Client: One phenylalanine stands out on this target, the NADH-quinone oxidoreductase subunit NuoE: it sits right beside a glycine, so a large aromatic ring and almost no side chain at all are neighbors at the binding site. A two-helix minibinder of 67 residues is designed to cover that spot and the acidic helix further along. Here are the sequences.
Target: MLSERNLKKLDEMKKYYQTSQSLVLPALWMVQEEHGHISEDAMKYVAKLLGVPFGHILGVVTFYTMLHRKPIGRHHVEVCTNVSCMLRGADKIVEHLEKRLGIKMGETSRDRKWTLSEVECMGSCGTAPMFAVGEEYYENLTPEKIDKLIADLERK
Starting binder: SERLLRRIREKIERKAERLAELIRFLRIMIEEGSDEQDVSNRAGMIREHASRLRELIRVWEELRRQQ

Predicted structure:
Amino acid sequence: MLSERNLKKLDEMKKYYQTSQSLVLPALWMVQEEHGHISEDAMKYVAKLLGVPFGHILGVVTFYTMLHRKPIGRHHVEVCTNVSCMLRGADKIVEHLEKRLGIKMGETSRDRKWTLSEVECMGSCGTAPMFAVGEEYYENLTPEKIDKLIADLERK
Amino acid sequence: SERLLRRIREKIERKAERLAELIRFLRIMIEEGSDEQDVSNRAGMIREHASRLRELIRVWEELRRQQ
Repeated sequence: MLSERNLKKLDEMKKYYQTSQSLVLPALWMVQEEHGHISEDAMKYVAKLLGVPFGHILGVVTFYTMLHRKPIGRHHVEVCTNVSCMLRGADKIVEHLEKRLGIKMGETSRDRKWTLSEVECMGSCGTAPMFAVGEEYYENLTPEKIDKLIADLERK
Repeated sequence: SERLLRRIREKIERKAERLAELIRFLRIMIEEGSDEQDVSNRAGMIREHASRLRELIRVWEELRRQQ
């Protein structure tokens, strides 16, 4: 499941880590980098590779939002839908994104370009409506700003 | 605001589905050897999620009465 290069990296890391559990997150990240997501078979592979219970692997994969059990689109749009953001117009922004991207909240587009997800806390309710794309935050959104951003991202 | 009311109801539905998913993961984690700390952390996530779901339902009911 992992490349020989990454297996060598894990072997070298064992010299500096106190337990096999300390290697779980690095190993899962390597799987995600190589395959785009972490399948159930990959979770079983990591559990066997490190001698760690599968339950622990599942707990780690489902705890960290950056780890994905299913393929996601090239552009992952995360909209703040906390109640305060919804009251400030996030519902309008979600409606606009769904129409513009041709998908509903929680879906990935058929061409694998877009995933639309909701999050509840981004730490800046005063700048709603807001969303993130990857690690970039976009605040005080309007339909016009969204159209420009989506067009820009489509060219990449 | 019929759009707002609909979107909040849809969010309630998605949060309920996510809550069920978190509970399923807790069961699998226990069956598949997770330690007490892992289980405790997941139980905390379930409790927080349920609390936020209850809050969202209260807001939805208030807005519906104003319709």

Consultant: The phenylalanine is the target's Phe54 and the glycine is Gly55. The acidic helix carries Asp91 and Glu95. Everything I can say about structures and outcomes is computed; no assay stands behind any of it.

Client: Start next to that ring. Glu32, late in the binder's first helix, lies against target Phe54, and its backbone hydrogen-bonds with the backbone of Gly55. Should I expect E32I to boost binding?

Consultant: No, expect a large decline, according to the predictions. The model finds no placement for Ile32 that it trusts, so there are no new contacts to read. Perhaps a greasy side chain suits this spot poorly in place of a charged one. The starting design remains the best design so far.

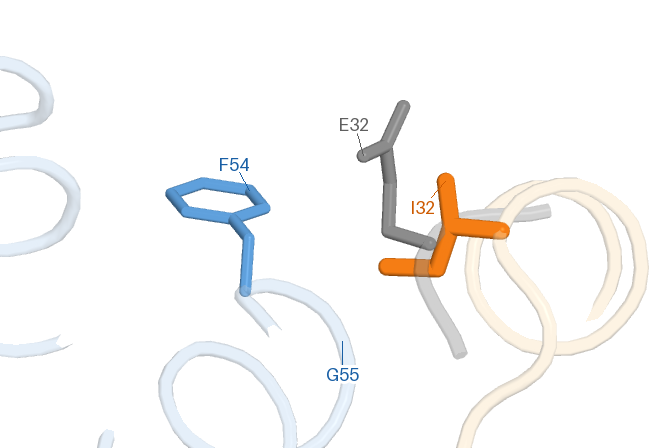
E32I laid onto the earlier design's pose, with the old side chain gray, the new one orange and target residues Phe54 and Gly55 blue. Each close-up shows one of several predicted models, with close polar atoms joined by dashes; only those that persist from model to model count as bonds in the text.

Client: One turn back in the same helix, Ile28 rests on target Leu58. When comparing with the best design so far, could you tell me if the I28R mutant has improved binding?

Consultant: No, predicted binding declines, and the mutation is dropped. Arg28 leaves Leu58 and lies against Gly55. Elsewhere the binder's Arg18 gains a hydrogen bond to the backbone of target Thr62, and Leu22 reaches Phe63, but Arg7 loses its packing on Val94 and Glu95. A likely reason is that a charged side chain is a poor substitute for a greasy one against a leucine.

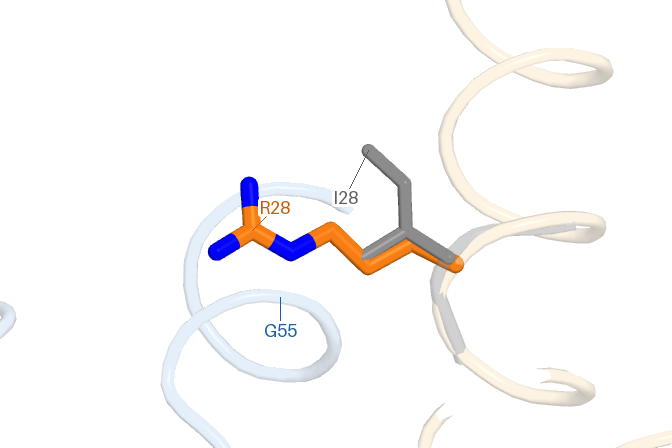
I28R, with the old binder laid onto the new pose, near target Gly55.

Client: Phe25, also in helix 1, packs against target Leu58, Thr62 and Arg69. True or false: compared with the best design so far, F25W changes binding very little.

Consultant: False; binding is predicted to deteriorate, so Phe25 stays. The modelled position of Trp25 is too uncertain to give contacts. Both side chains are aromatic, so the larger size of tryptophan is one possible cause.

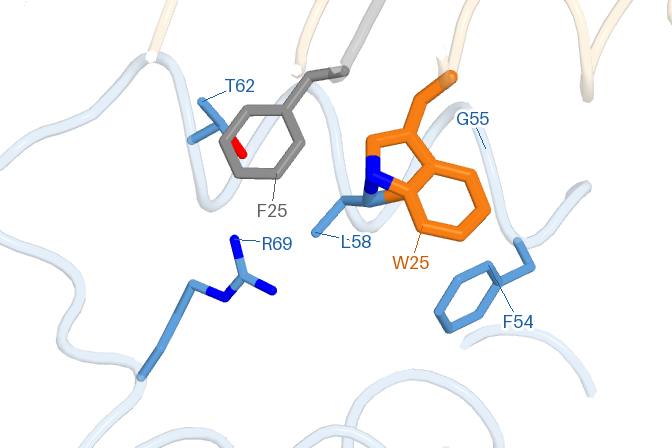
F25W beside target Phe54, Gly55, Leu58, Thr62 and Arg69.

Client: Now the acidic helix. Near the start of the binder, Arg6 forms a salt bridge with target Glu95. Should I expect R6N to boost binding?

Consultant: No, a decline is expected, and Arg6 is kept. No reliable pose emerges for Asn6. Asparagine is neutral, so it can't form a salt bridge with Glu95, which probably contributes to the loss.

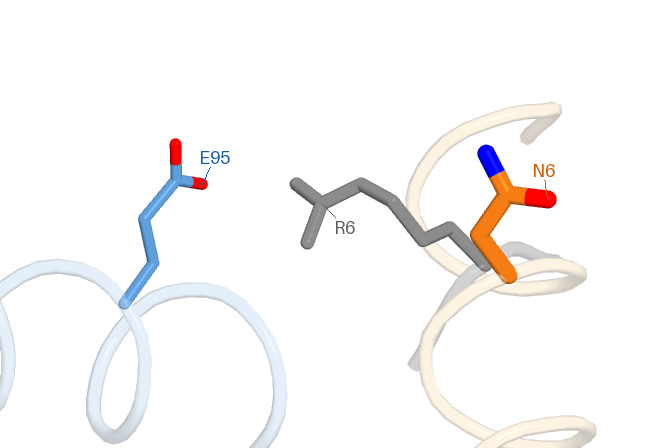
R6N facing target Glu95.

Client: Further along helix 1, Arg14 makes a salt bridge with Glu118, on a strand of the target. Does the R14Y mutant improve on the best design so far?

Consultant: No, the model predicts much weaker binding, and the best design so far is unchanged. Where Tyr14 would sit is unresolved. Tyrosine brings an aromatic ring but no positive charge for Glu118, a plausible reason for the drop.

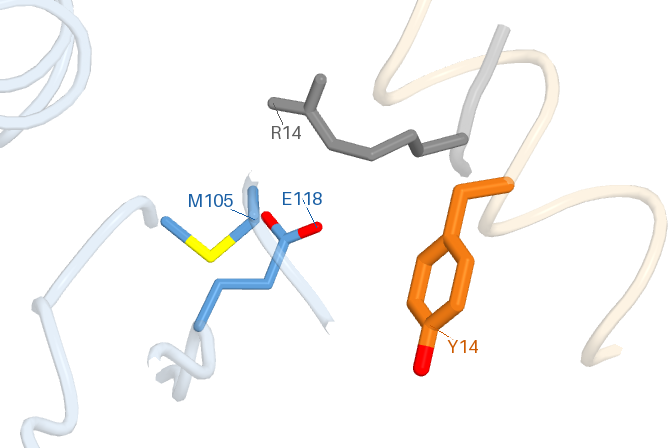
R14Y near target Met105 and Glu118.

Client: In the loop between the helices, the side chain of Ser34 hydrogen-bonds to the backbone of target Gly55 and His56. True or false: S34H changes binding very little.

Consultant: False; predicted binding deteriorates, and Ser34 stays. His34 does touch Pro53, Gly55 and His56, and the side chain of Glu32 picks up a hydrogen bond to the backbone of Gly55. Against that, Ile28 loses Leu58, Met29 loses Gly59, and Asp38 loses its hydrogen bond to His56. The larger histidine may be disturbing its neighbors.

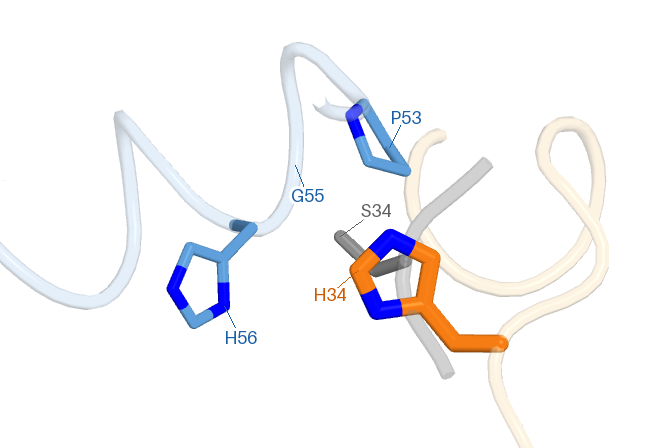
S34H against target Pro53, Gly55 and His56.

Client: Back on helix 1, Arg7 packs on target Asp91, Val94 and Glu95, with salt bridges to Glu95 and Glu98. Should I expect R7M to boost binding?

Consultant: No, expect no real change in the predictions, and the mutation isn't carried forward. Met7 keeps the packing on Asp91, Val94 and Glu95 but gives up the salt bridges. The binder's Glu10 now pairs with Lys104, though it also sits near Glu98, which has the same charge. The arginine's charge seems to matter less here than its salt bridges suggest.

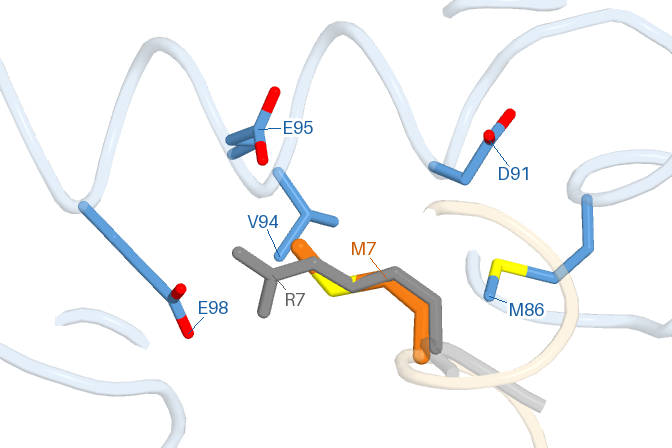
R7M beside target Met86, Asp91, Val94, Glu95 and Glu98.

Client: Arg3, near the binder's first residue, has a salt bridge with target Asp91 and lies against Lys92 and Glu95. How does the R3E mutant compare with the best design so far?

Consultant: Binding is predicted to decline, so Arg3 remains. The model doesn't place Glu3 with confidence. A negative side chain facing Asp91 and Glu95 would be expected to meet repulsion.

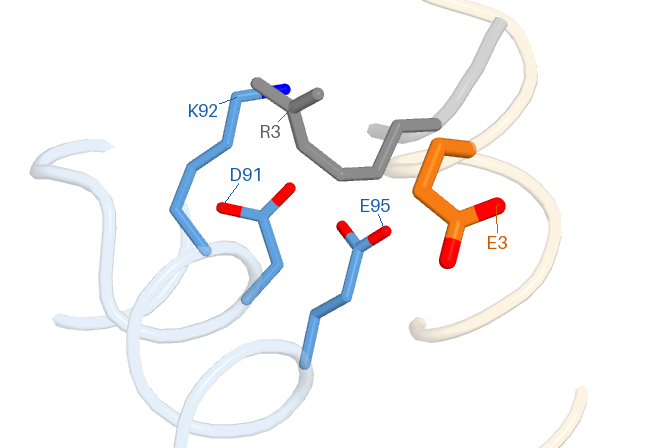
R3E near target Asp91, Lys92 and Glu95.

Client: Then keep the positive charge at that position, where Arg3 pairs with target Asp91. True or false: R3K makes very little difference.

Consultant: False; predicted binding gets worse here too, and Arg3 stays again. Lys3 has no dependable pose either. Since lysine is also positive, charge alone doesn't appear to be enough, and the contacts don't show what arginine adds.

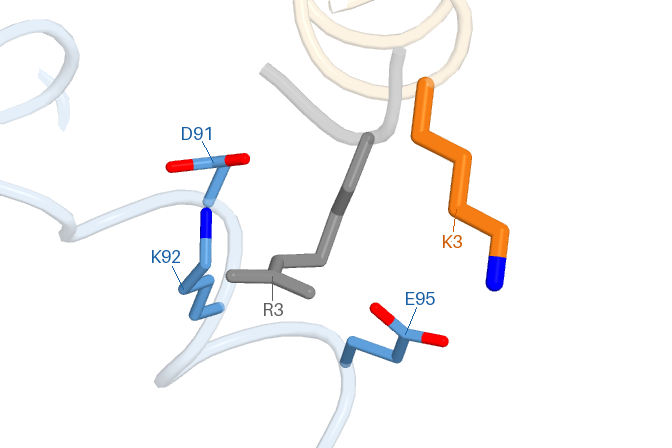
R3K near target Asp91, Lys92 and Glu95.

Client: Its neighbor Leu4 packs on target Met86 and Asp91. Should I expect L4W to boost binding?

Consultant: No, a steep decline is predicted, and Leu4 is retained. Trp4 can't be placed reliably. Tryptophan is much bulkier than leucine, so lack of room is a reasonable guess.

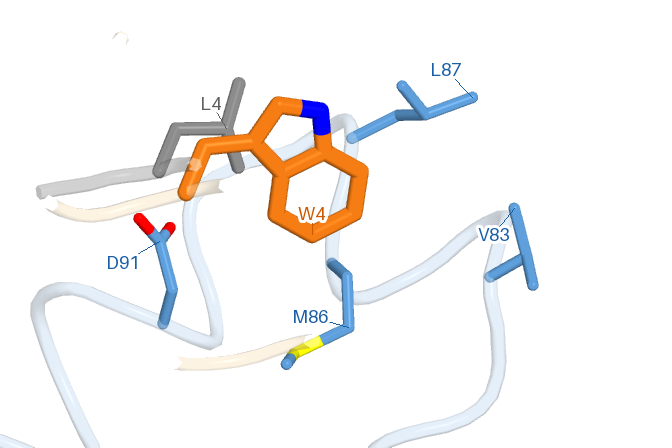
L4W among target Val83, Met86, Leu87 and Asp91.

Client: Return to Arg14 and its salt bridge with target Glu118. Does R14E improve binding over the best design so far?

Consultant: No, binding is predicted to be far weaker, and Arg14 holds its place. No trustworthy contacts can be read for Glu14. It would set a negative charge near Glu118, and like the tyrosine mutant it lacks the positive charge, so both results fit a need for one.

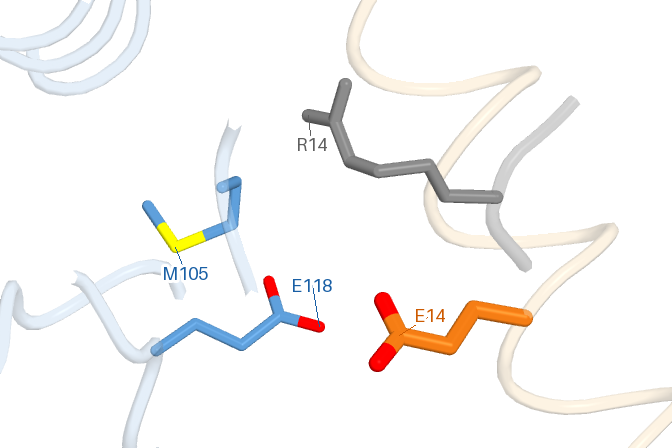
R14E near target Met105 and Glu118.

Client: Position 7 once more, where Arg7 packs on target Asp91, Val94 and Glu95 and pairs with Glu95 and Glu98. True or false: R7N changes binding very little.

Consultant: False; binding is predicted to improve by a large margin, and R7N becomes the best design so far. Asn7 hydrogen-bonds to Glu95 and packs on Met86, Asp91 and Glu95, while the binder's Arg18 gains a hydrogen bond to the backbone of Thr62. A small polar side chain may suit this spot, but the contacts don't account for so big a gain.

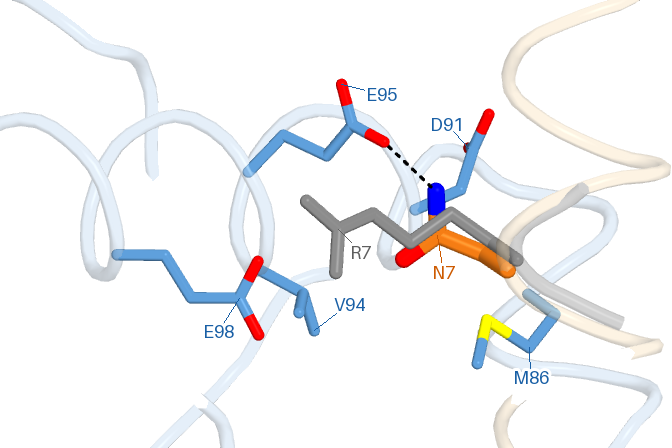
R7N beside target Met86, Asp91, Val94, Glu95 and Glu98.

Client: With Asn7 in place, Ser34 still hydrogen-bonds to the backbone of target Gly55 and His56, and it packs on Gly55. Should I expect S34A to boost binding?

Consultant: Yes, a plain improvement is predicted, and S34A joins R7N in the best design so far. Ala34 keeps the packing on Gly55 and loses both hydrogen bonds. Perhaps a small side chain is what counts beside this glycine, though the contacts alone don't explain the gain.

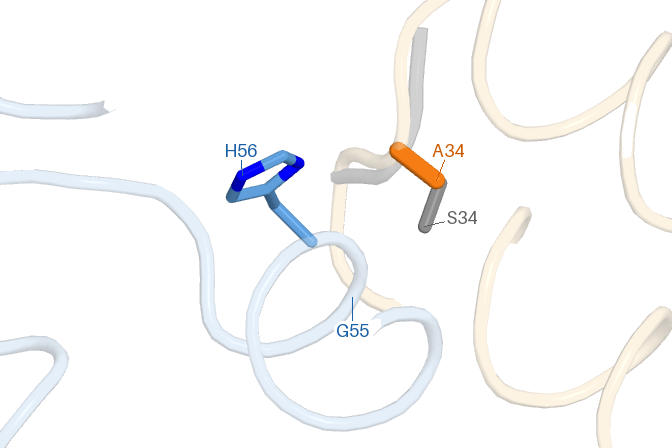
S34A beside target Gly55 and His56.

Client: On helix 2, Met45 packs on target Phe63. Is the M45R mutant an improvement?

Consultant: No, predicted binding falls sharply, so Met45 stays. Arg45 still touches Phe63 and even adds a hydrogen bond to the backbone of Thr62. The likely problem is a charged side chain where a greasy one lay against an aromatic ring.

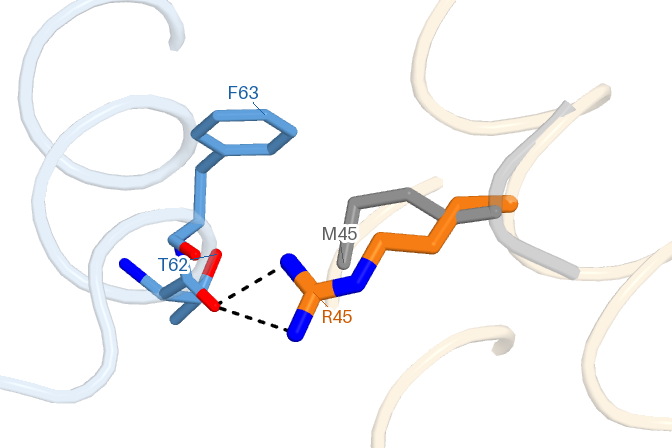
M45R beside target Thr62 and Phe63.

Client: Glu32 again, packed on target Phe54 and hydrogen-bonded, backbone to backbone, with Gly55. True or false: E32S changes binding very little.

Consultant: True, as far as the model can tell, and the best design so far keeps Glu32. Ser32 retains both the packing and the backbone hydrogen bond. That suggests the negative charge isn't essential, while the isoleucine result still argues against a greasy side chain.

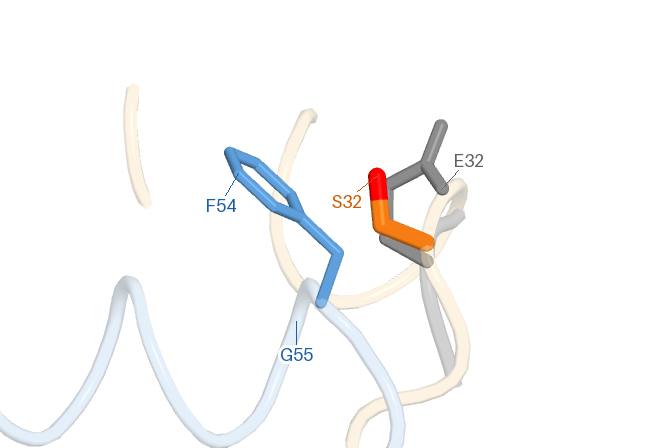
E32S beside target Phe54 and Gly55.

Client: Met29 lies against target Gly55, Leu58 and Gly59. Should I expect M29L to boost binding?

Consultant: No, a large decline is expected, and Met29 is kept. The whole pose shifts: Leu29 touches His56 instead, and Arg3 trades its salt bridge with Asp91 for one with Glu95. Asn7 now hydrogen-bonds to Asp91, and Lys11 to the backbone of Thr81. Both side chains are greasy, so the difference may lie in shape, with leucine shorter and branched.

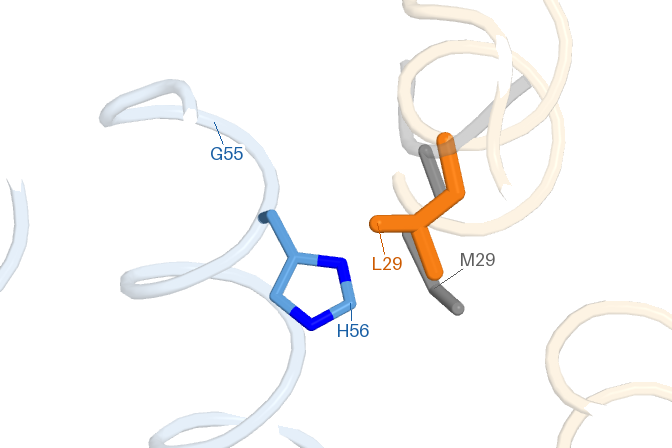
M29L, with the old binder laid onto the new pose, near target Gly55 and His56.

Client: Glu10 only grazes target Lys104. How does E10A compare with the best design so far?

Consultant: Predicted binding is on a par, and the mutation isn't adopted. Ala10 has no lasting contact with the target, and Asn7 loses its touch on Met86. Glu10 had little contact to lose, which fits the flat result.

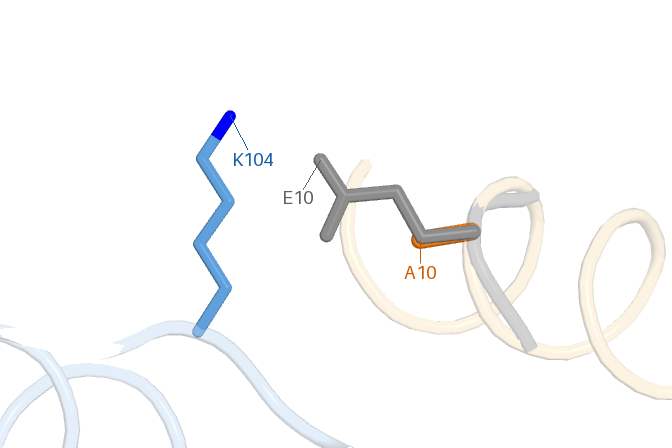
E10A near target Lys104.

Client: At the start of helix 2, Asp38 hydrogen-bonds to target His56 and packs on it. True or false: D38Q makes very little difference.

Consultant: False; binding is predicted to deteriorate badly, so Asp38 stays. Gln38 leaves His56 and makes only slight contact with Gln21 and Pro53. Glutamine is longer and uncharged, and either change could explain the lost partner.

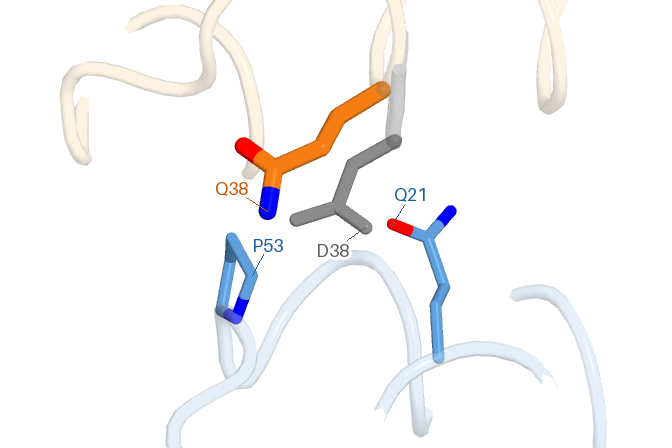
D38Q, with the old binder laid onto the new pose, near target Gln21 and Pro53.

Client: Which design comes out on top?

Consultant: The one carrying R7N + S34A, predicted to bind far better than the starting design.
Final binder: SERLLRNIREKIERKAERLAELIRFLRIMIEEGADEQDVSNRAGMIREHASRLRELIRVWEELRRQQ

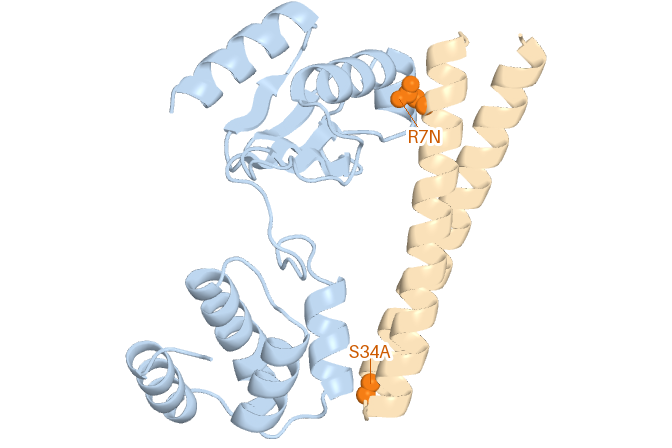
The whole final complex, with the target pale blue, the binder pale orange, and the changed side chains, Asn7 and Ala34, as orange spheres.

Client: So what does this target want from a binder?

Consultant: Along the acidic stretch, the predictions favor arginine at binder positions 3, 6 and 14, facing target Asp91, Glu95 and Glu118. Lysine does not replace Arg3. More positive charge isn't always better, though: at position 7, asparagine is strongly favored over arginine, and methionine merely matches arginine.

Around target Leu58 and Phe63, they favor greasy side chains of the right size: Phe25, Ile28, Met29 and Met45. Leu4 does the same job against Met86. Avoid arginine at 28 or 45, tryptophan at 4 or 25, and leucine at 29.

Beside Gly55, keep position 34 small: alanine is favored over serine, and histidine does worse than serine, although alanine is tried only with Asn7 present. Position 32 accepts glutamate or serine but not isoleucine. Keep Asp38 for His56, and treat position 10 as fairly free, since alanine there costs nothing in the predictions. Lys11, Lys15 and Arg52 also form modelled salt bridges with the target's acidic residues, but no mutation tests them, so their importance remains open.